Client: The target is a DNA-binding protein from Geobacteraceae, and the binder is a nanobody.

Target sequence: MKPETVEWVDKADADLDTAKREVAIVESPNYDAVCFHSQQCAEKYLKAVMVEDGLRVPRIHDLEALLNLLTSQHPELQKVIHLARILSAMAVEVRYPGMTADEDDAEESVRAAVAIREVVRVVFGC

Starting nanobody: DVQLQESGGGLVQAGGSLRLSCAASGSSGIILRRGWWRQAPGKEREFVARIGYDGSIKLADSVKGRFTISIDSAENTLALQMNRLKPEDTAVYYCFARGLGRYWGQGTQVTVSS

The two are predicted to dock like this:
């Protein structure tokens, strides 16, 4: 991997580590933050693919939009588009008052981020 | 939008069994998980069981060993098999789906008599 690609991956893994720590908190976990950091992990991994491919990284936060730019060159990414849609929607939804993630939302967000990461790691030949 | 319709509720004696079904219609969209909640008179709605898109299952402690949640993929219906029913299981049972939004059925009454 290129040095810049490694930087994106390290930032993505830090987001996932934050989400995993927060979801494991016993007293008053912030499930909205778990959903946010899970989405950030996935976003940064997809942007890492763009950097490794020599592509310009767009100012896009929608995971499906990012995937649509990548699936022609990396067809294995097609299988996680549905997870990317849900993960993006949950991260946007929890930004507003009155919209609160529950424990299942948070746990599923972490699993979705892990699933997307594992497919991207296959793209990197890991 | 997804519309959910429960069926299979009714009156049953303690120790008996019921099978609830939930049919989904409308825009199928992306469904992350499906499940069952219940509400007894004067109480808050409480979790019963859910199944995720990956088949992972969670059951409330009060129903473990007695209730089984499943999906019939041929009919795209969610089921709840309820065995060894107790009077405390008496409630309105609601089908629930989580996708881009949260969708609830209208509920089906389950009454367990002693």
């Amino acid at each position: 991997m290129k040095p810049e690609t490694v930087e994106w991956v390290d930032k993505a893994d830090a987001d996932l580590d934050t989400a995993k720590r927060e979801v494991a908190i016993v007293e008053s976990p912030n499930y909205d933050a778990v959903c946010f950091h899970s989405q950030q992990c996935a976003e940064k991994y997809l942007k890492a693919v763009m950097v490794e491919d020599g592509l310009r990284v767009p100012r896009i936060h929608d995971l499906e939009a990012l995937l649509n730019l990548l699936t022609s060159q990396h067809p294995e990414l097609q299988k996680v588009i549905h997870l990317a849609r849900i993960l993006s929607a949950m991260a946007v939804e929890v930004r507003y008052p009155g919209m609160t993630a529950d424990e299942d939302d948070a746990e599923e967000s972490v699993r979705a981020a892990v699933a997307i990461r594992e497919v991207v790691r296959v793209v990197f030949g890991c | 939008d997804v519309q959910l319709q429960e069926s299979g509720g009714g009156l049953v004696q303690a120790g008996g069994s019921l099978r609830l079904s939930c049919a989904a219609s409308g825009s199928s969209g992306i469904i992350l998980r499906r499940g069952w909640w219940r509400q007894a008179p004067g109480k808050e709605r409480e979790f019963v069981a859910r199944i995720g898109y990956d088949g992972s299952i969670k059951l409330a402690d009060s129903v473990k060993g007695r209730f089984t949640i499943s999906i019939d993929s041929a009919e795209n219906t969610l089921a709840l098999q309820m065995n060894r029913l107790k009077p405390e299981d008496t409630a309105v049972y609601y089908c629930f789906a989580r996708g881009l939004g949260r969708y609830w059925g209208q509920g089906t009454q389950v009454t367990v008599s002693s």

Everything said here about structure or binding is a computed prediction; none of it has been measured at the bench. The first mutation is G99P. What does that position do?

Consultant: Counting straight along the nanobody chain, Gly99 sits in CDR3, between Arg98 and Leu100. It makes no lasting contact with the target itself. G99P is predicted to diminish binding, so the starting design remains the current lead. With Pro99 in place, the model no longer settles on a well-defined way for the nanobody to sit on the target. A likely reason is that proline is rigid where glycine is flexible, which may keep the loop from taking the shape its neighbours need.

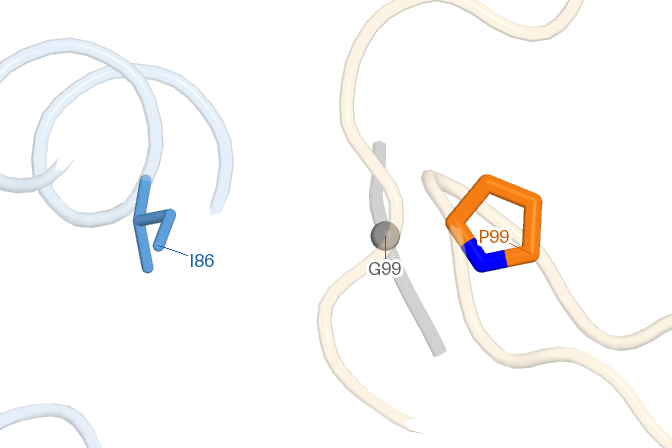
Close-up of G99P, with the old side chain in gray, the new one in orange and the target's Ile86 in blue. Only one of the repeated predictions is pictured each time, with dashes for its possible hydrogen bonds; the text follows the consensus of the predictions, so the two can differ.

Client: Next is S56L, in CDR2. What is Ser56 touching?

Consultant: Very little: it only grazes the target's Arg111. The candidate is predicted to boost binding, and S56L is carried forward in the current lead. Yet Leu56 also does no more than graze Arg111, so the contacts don't account for the gain. Leucine's larger side chain may simply fill space better at the edge of the interface, but that is a guess.

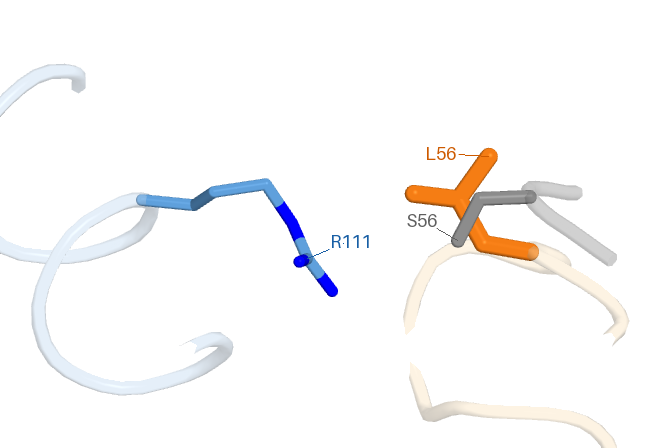
Close-up of S56L beside the target's Arg111.

Client: Then R102L, back in CDR3. What does the arginine contribute?

Consultant: The side chain of Arg102 hydrogen-bonds to the backbone of the target's Thr100 and forms a salt bridge with its Asp105. Replacing it with leucine is predicted to diminish binding, and the current lead stands. Leu102 finds no lasting partner on the target, and nearby Leu100 also loses its packing against the target's Ala89. The probable cause is the missing charge, since leucine can't pair with an aspartate.

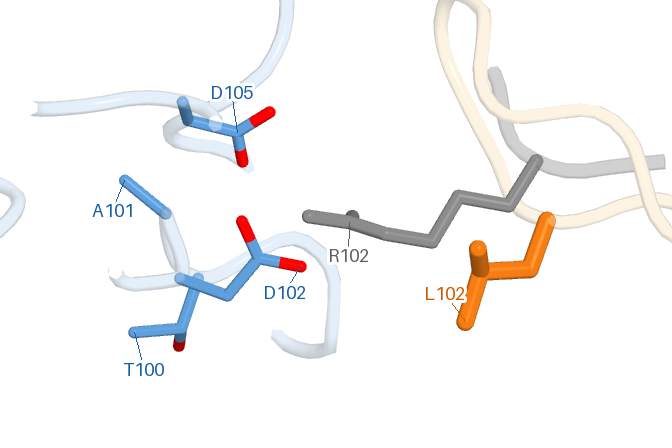
Close-up of R102L with the target's Thr100, Ala101, Asp102 and Asp105.

Client: G52R puts a long, positively charged side chain into CDR2. What is there now?

Consultant: Gly52 has no side chain to offer and only brushes the target's Glu108. This candidate is predicted to leave binding about where it was, so the mutation isn't adopted. Arg52 does gain salt bridges with the target's Asp104 and Glu107, but it also lies near Arg111, which carries the same charge. Around it, the nanobody's Ile30 trades Arg85 for His82 and Leu83, Leu32 trades Met90 for Glu108, and Tyr53 lets go of Leu83. The new attractions may be cancelled by that repulsion and by the disturbed packing.

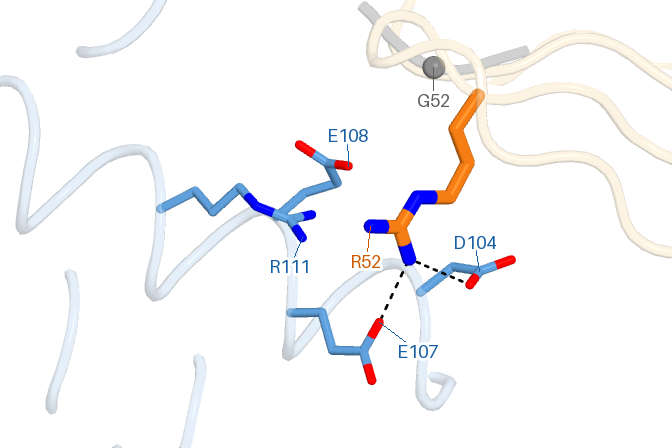
Close-up of G52R with the target's Asp104, Glu107, Glu108 and Arg111.

Client: What about G52S, a much smaller change at the same position?

Consultant: The starting point is the same glycine, lightly touching Glu108. G52S is predicted to boost binding strongly, and it joins S56L in the current lead. Ser52 now packs against the target's Glu108 and hydrogen-bonds to it. The inference is that a small polar side chain can pair with this acidic residue without crowding its surroundings.

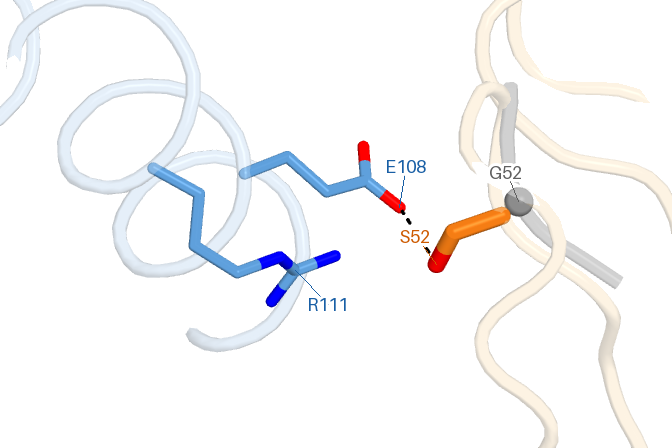
Close-up of G52S with the target's Glu108 and Arg111.

Client: R33T is in CDR1. How involved is Arg33?

Consultant: Heavily. It forms salt bridges with four acidic target residues, Asp102, Asp104, Asp105 and Glu108, and also packs against Asp104. The mutation is predicted to diminish binding severely, and the current lead keeps its arginine. With Thr33, the model can't place the nanobody on the target in any dependable way. Threonine is short and uncharged, so it probably can't replace an arginine that serves a whole cluster of acids.

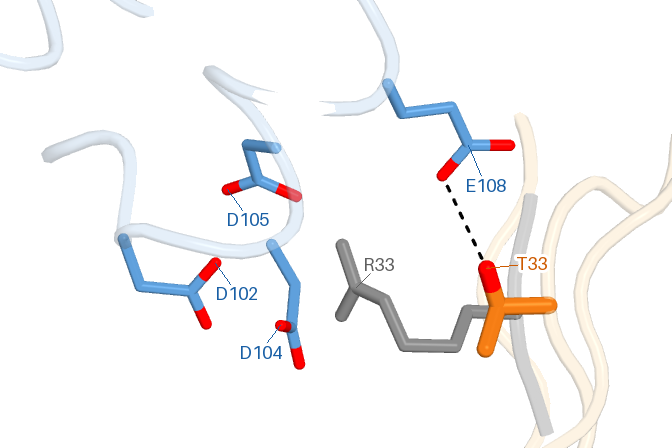
Close-up of R33T with the target's Asp102, Asp104, Asp105 and Glu108.

Client: If arginine suits acidic surroundings, how does Y53R do in CDR2?

Consultant: In the current lead, Tyr53 packs against the target's Leu83, Ile86 and Glu108, while its side chain hydrogen-bonds to the backbone of Glu108 and Ala112. Y53R is predicted to diminish binding by a wide margin, and it is dropped. Arg53 has no lasting contact with the target. The damage spreads: Ser52 loses its hydrogen bond to Glu108, and the nanobody's Ile30 and Leu32 shift to other partners. Arginine lacks the aromatic ring that tyrosine lays against this partly greasy patch, which is the likeliest explanation.

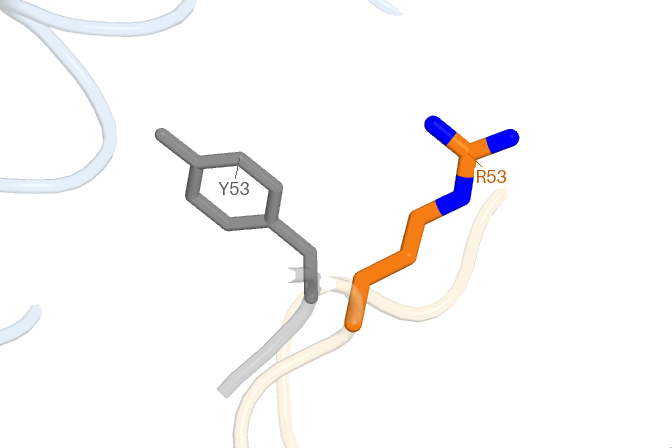
Close-up of Y53R, with the old binder laid onto the new pose and no target residue close enough to be drawn.

Client: L32V trims a greasy side chain in CDR1. What does Leu32 hold on to?

Consultant: It packs against the target's Ile86 and Met90. The shorter valine is predicted to boost binding, and L32V is carried forward with S56L and G52S. Val32 keeps both of those partners, and the neighbouring Arg33 now also packs against the target's Glu108. Those contacts explain the gain only in part. Valine's smaller size may give Arg33 a little more room, though the model doesn't prove it.

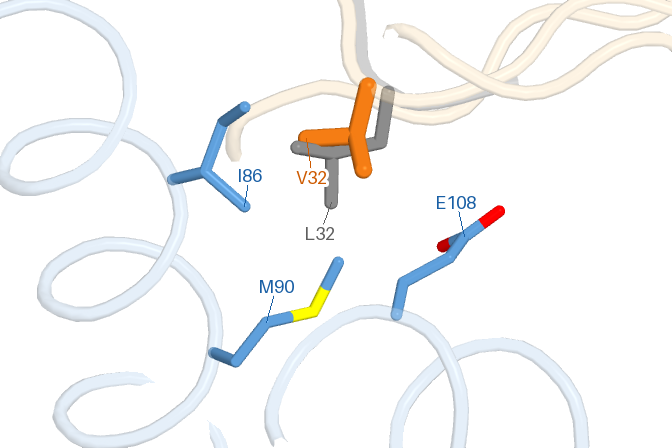
Close-up of L32V with the target's Ile86, Met90 and Glu108.

Client: L100Y swaps leucine for a large aromatic residue in CDR3. What is at stake there?

Consultant: Leu100 packs against the target's Ala89. The swap is predicted to make next to no difference to binding, so the current lead keeps leucine. Tyr100 packs against the same alanine. Both side chains offer a greasy surface, which may be all that this small partner calls for.

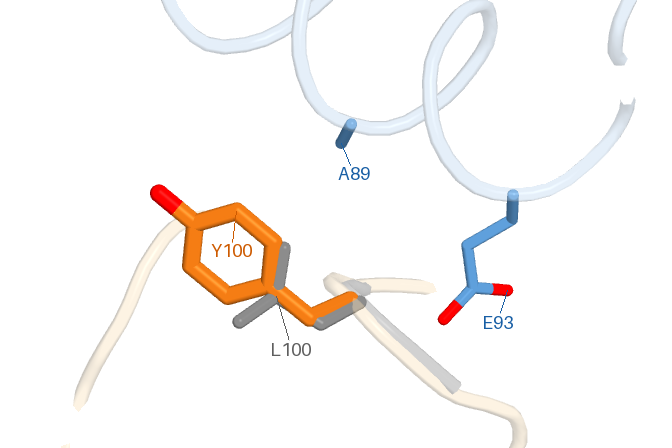
Close-up of L100Y with the target's Ala89 and Glu93.

Client: Now D54T, in CDR2. Which contact does the aspartate make?

Consultant: Asp54 forms a salt bridge with the target's Arg111. D54T is predicted to diminish binding drastically, and the current lead is unchanged. Thr54 makes no lasting contact. Tyr53 also loses its packing on Glu108 and its hydrogen bond to that residue's backbone, and Arg33 stops packing there too. Small new contacts from the nanobody's Arg50 and Tyr53, to Asp104 and His82, don't make up for it. The loss of the negative charge facing Arg111 is the plausible root of the trouble.

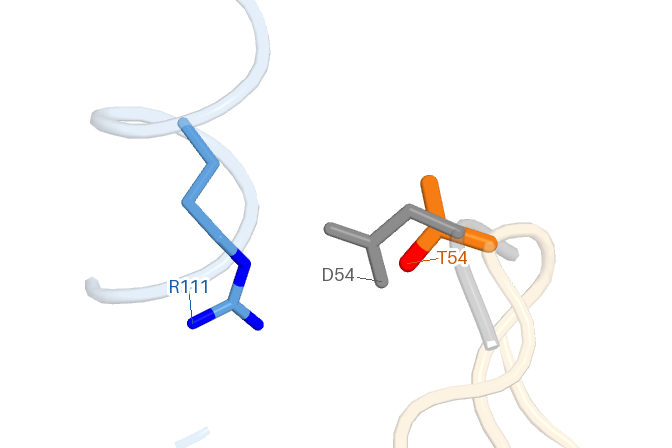
Close-up of D54T beside the target's Arg111.

Client: L56N returns to position 56 with a polar side chain. What is Leu56 doing by now?

Consultant: In the current lead it packs properly against Arg111, rather than just grazing it. L56N is predicted to leave binding essentially level, and leucine stays. Asn56 packs against the same arginine, while Val32 and Arg50 pick up contacts with the target's Glu108 and Asp104. Evidently a greasy side chain isn't essential here, perhaps because the long arginine can lie against either kind.

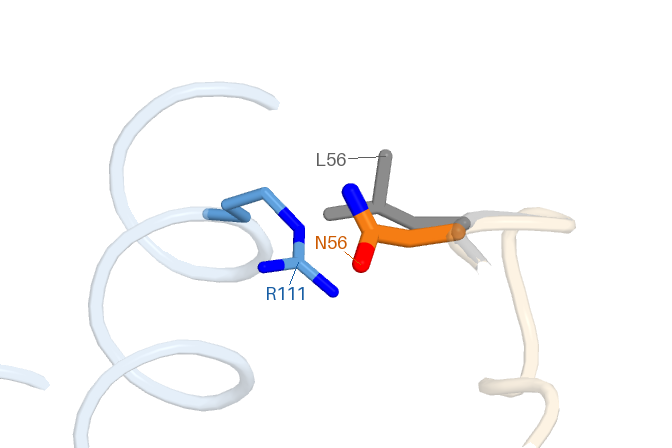
Close-up of L56N beside the target's Arg111.

Client: D54W gives position 54 a big aromatic ring. Can that stand in for the salt bridge to Arg111?

Consultant: Asp54 has only that one partner, so the question is fair. The answer is no: the candidate is predicted to diminish binding very markedly, and the aspartate remains. This is despite a broad new contact, as Trp54 packs against the target's Leu83, Ile86, Glu108, Arg111 and Ala112. Meanwhile Ser52 loses its hydrogen bond to Glu108, Tyr53 gives up Leu83 and Arg33 no longer packs on Glu108. It seems that bulk can't replace the lost charge, and may push useful neighbours aside.

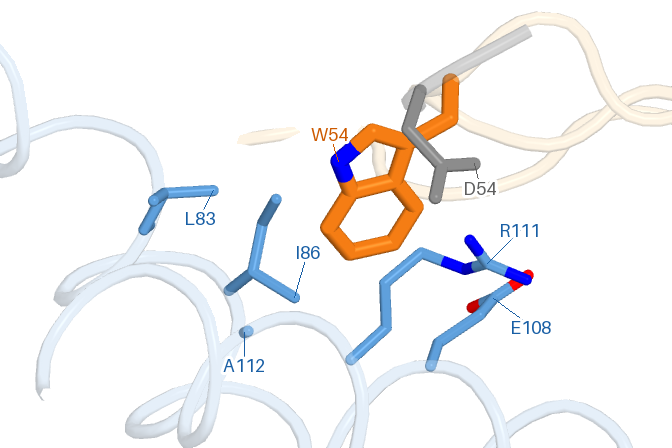
Close-up of D54W with the target's Leu83, Ile86, Glu108, Arg111 and Ala112.

Client: I30D places a negative charge in CDR1. What does Ile30 touch?

Consultant: It packs against the target's Arg85 and Ile86. The mutation is predicted to diminish binding, so isoleucine stays in the current lead. Asp30 does form a salt bridge with Arg85, but its packing on Ile86 is gone, and Val32 loses Met90 as well. The likely reading is that one new charge pair is worth less here than the greasy contact it displaces.

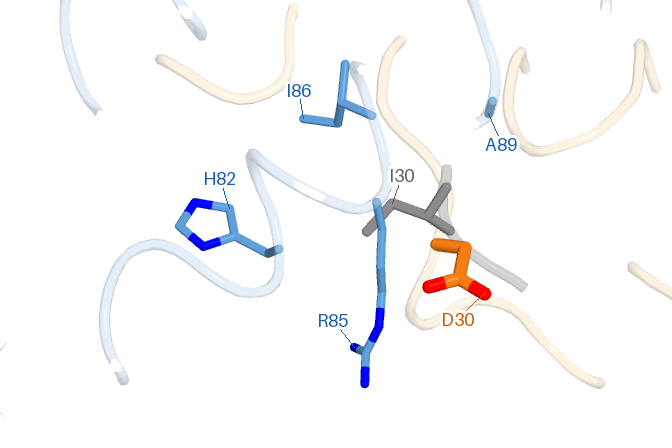
Close-up of I30D with the target's His82, Arg85, Ile86 and Ala89.

Client: G99S revisits position 99 with a small polar residue. Has anything changed around that glycine?

Consultant: Only slightly: in the current lead, Gly99 just grazes the target's Ala89. G99S is predicted to hold binding roughly steady, and it isn't adopted. Ser99 makes the same faint contact. Serine is small and lacks proline's rigidity, which may be why the loop accepts it.

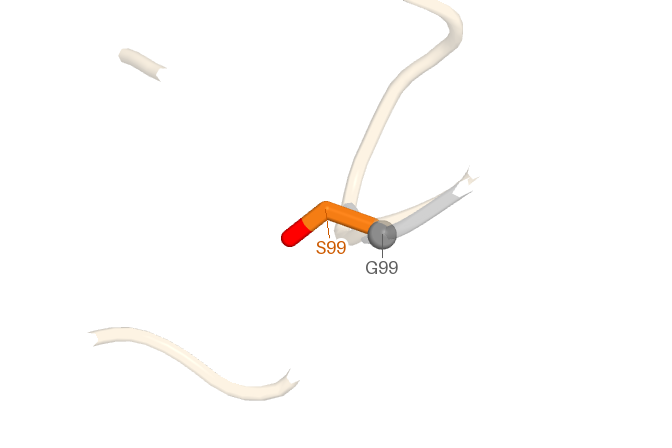
Close-up of G99S, where no target residue is close enough to be drawn.

Client: And L56I, which only changes the shape of a greasy side chain?

Consultant: Leu56 is still packed against Arg111. The candidate is predicted to bind about as well as the current lead, which keeps its leucine. Ile56 packs against that same arginine, and Val32 adds a contact with Glu108. The two side chains are nearly equal in size and greasiness, so a similar result is unsurprising.

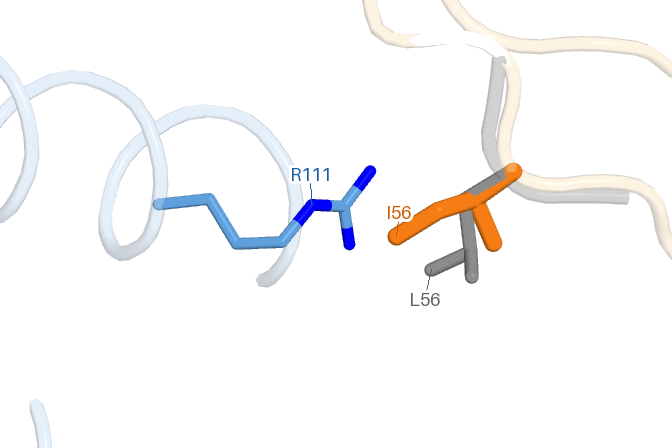
Close-up of L56I beside the target's Arg111.

Client: D54N keeps almost the same size and shape but removes the charge. Does Asp54 still pair with Arg111?

Consultant: It does, through the same salt bridge. D54N is predicted to diminish binding severely, and it is rejected. Asn54 barely reaches Arg111, Ser52 stops packing against Glu108, and Tyr53 loses its hydrogen bonds to the backbone of Glu108 and Ala112. As asparagine is so close to aspartate in size, the missing charge is the simplest explanation.

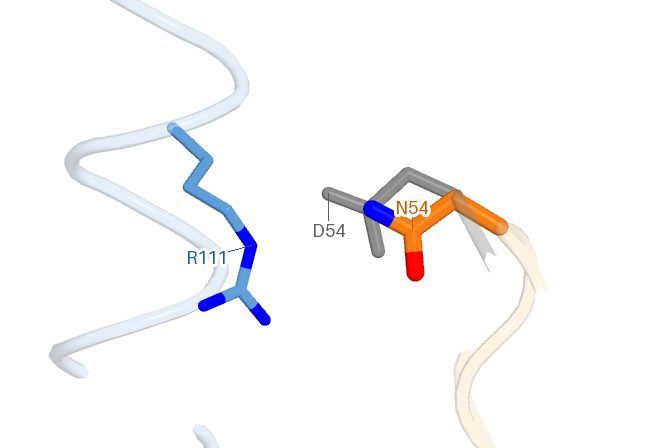
Close-up of D54N beside the target's Arg111.

Client: Which design comes out on top, then?

Consultant: The best is the starting nanobody with S56L+G52S+L32V, predicted to bind far better than the start.

Final nanobody: DVQLQESGGGLVQAGGSLRLSCAASGSSGIIVRRGWWRQAPGKEREFVARISYDGLIKLADSVKGRFTISIDSAENTLALQMNRLKPEDTAVYYCFARGLGRYWGQGTQVTVSS

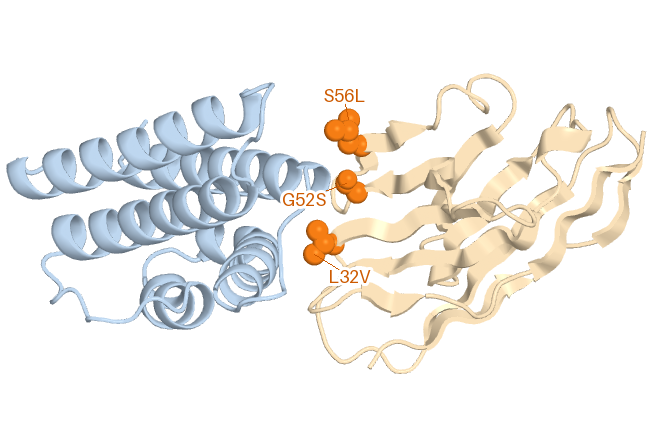
The whole final complex, with the target in pale blue, the binder in pale orange and the side chains that differ from the start as orange spheres.

Client: What does this target want from a binder?

Consultant: The predictions favor a nanobody that matches the target's charges and fits a greasy strip between them. The acidic stretch, from Asp102 to Glu108 with Glu93 nearby, calls for positive side chains. Arg33 and Arg102 are the tested examples, and each loses predicted binding when its charge is removed. Arg50, Lys58 and Arg98 also form salt bridges with these acids in the final model, but no mutation tests them.

Arg111 on the target calls for the opposite. Position 54 should stay aspartate: threonine, tryptophan and asparagine all lack the charge, and all are predicted to cost a great deal. Whether glutamate would serve is untested.

Along the greasy strip, position 53 favors tyrosine over arginine, position 30 favors isoleucine over aspartate, and position 32 favors valine slightly trimmed from leucine. Position 100 accepts either leucine or tyrosine against Ala89.

Position 52 rewards a small polar residue. Serine is strongly favored over glycine, whereas arginine brings no net gain despite its new salt bridges. At position 56, leucine improves on serine, but asparagine and isoleucine do about as well as leucine, so the need is for a side chain that rests on Arg111, not for a greasy one. Position 99 accepts glycine or serine and should not be proline.

The things to avoid are removing a charge that already has a partner, and counting new contacts as a gain in themselves. Trp54, Asp30 and Arg52 all make new contacts, yet none is predicted to improve binding, and in each case neighbouring contacts are lost.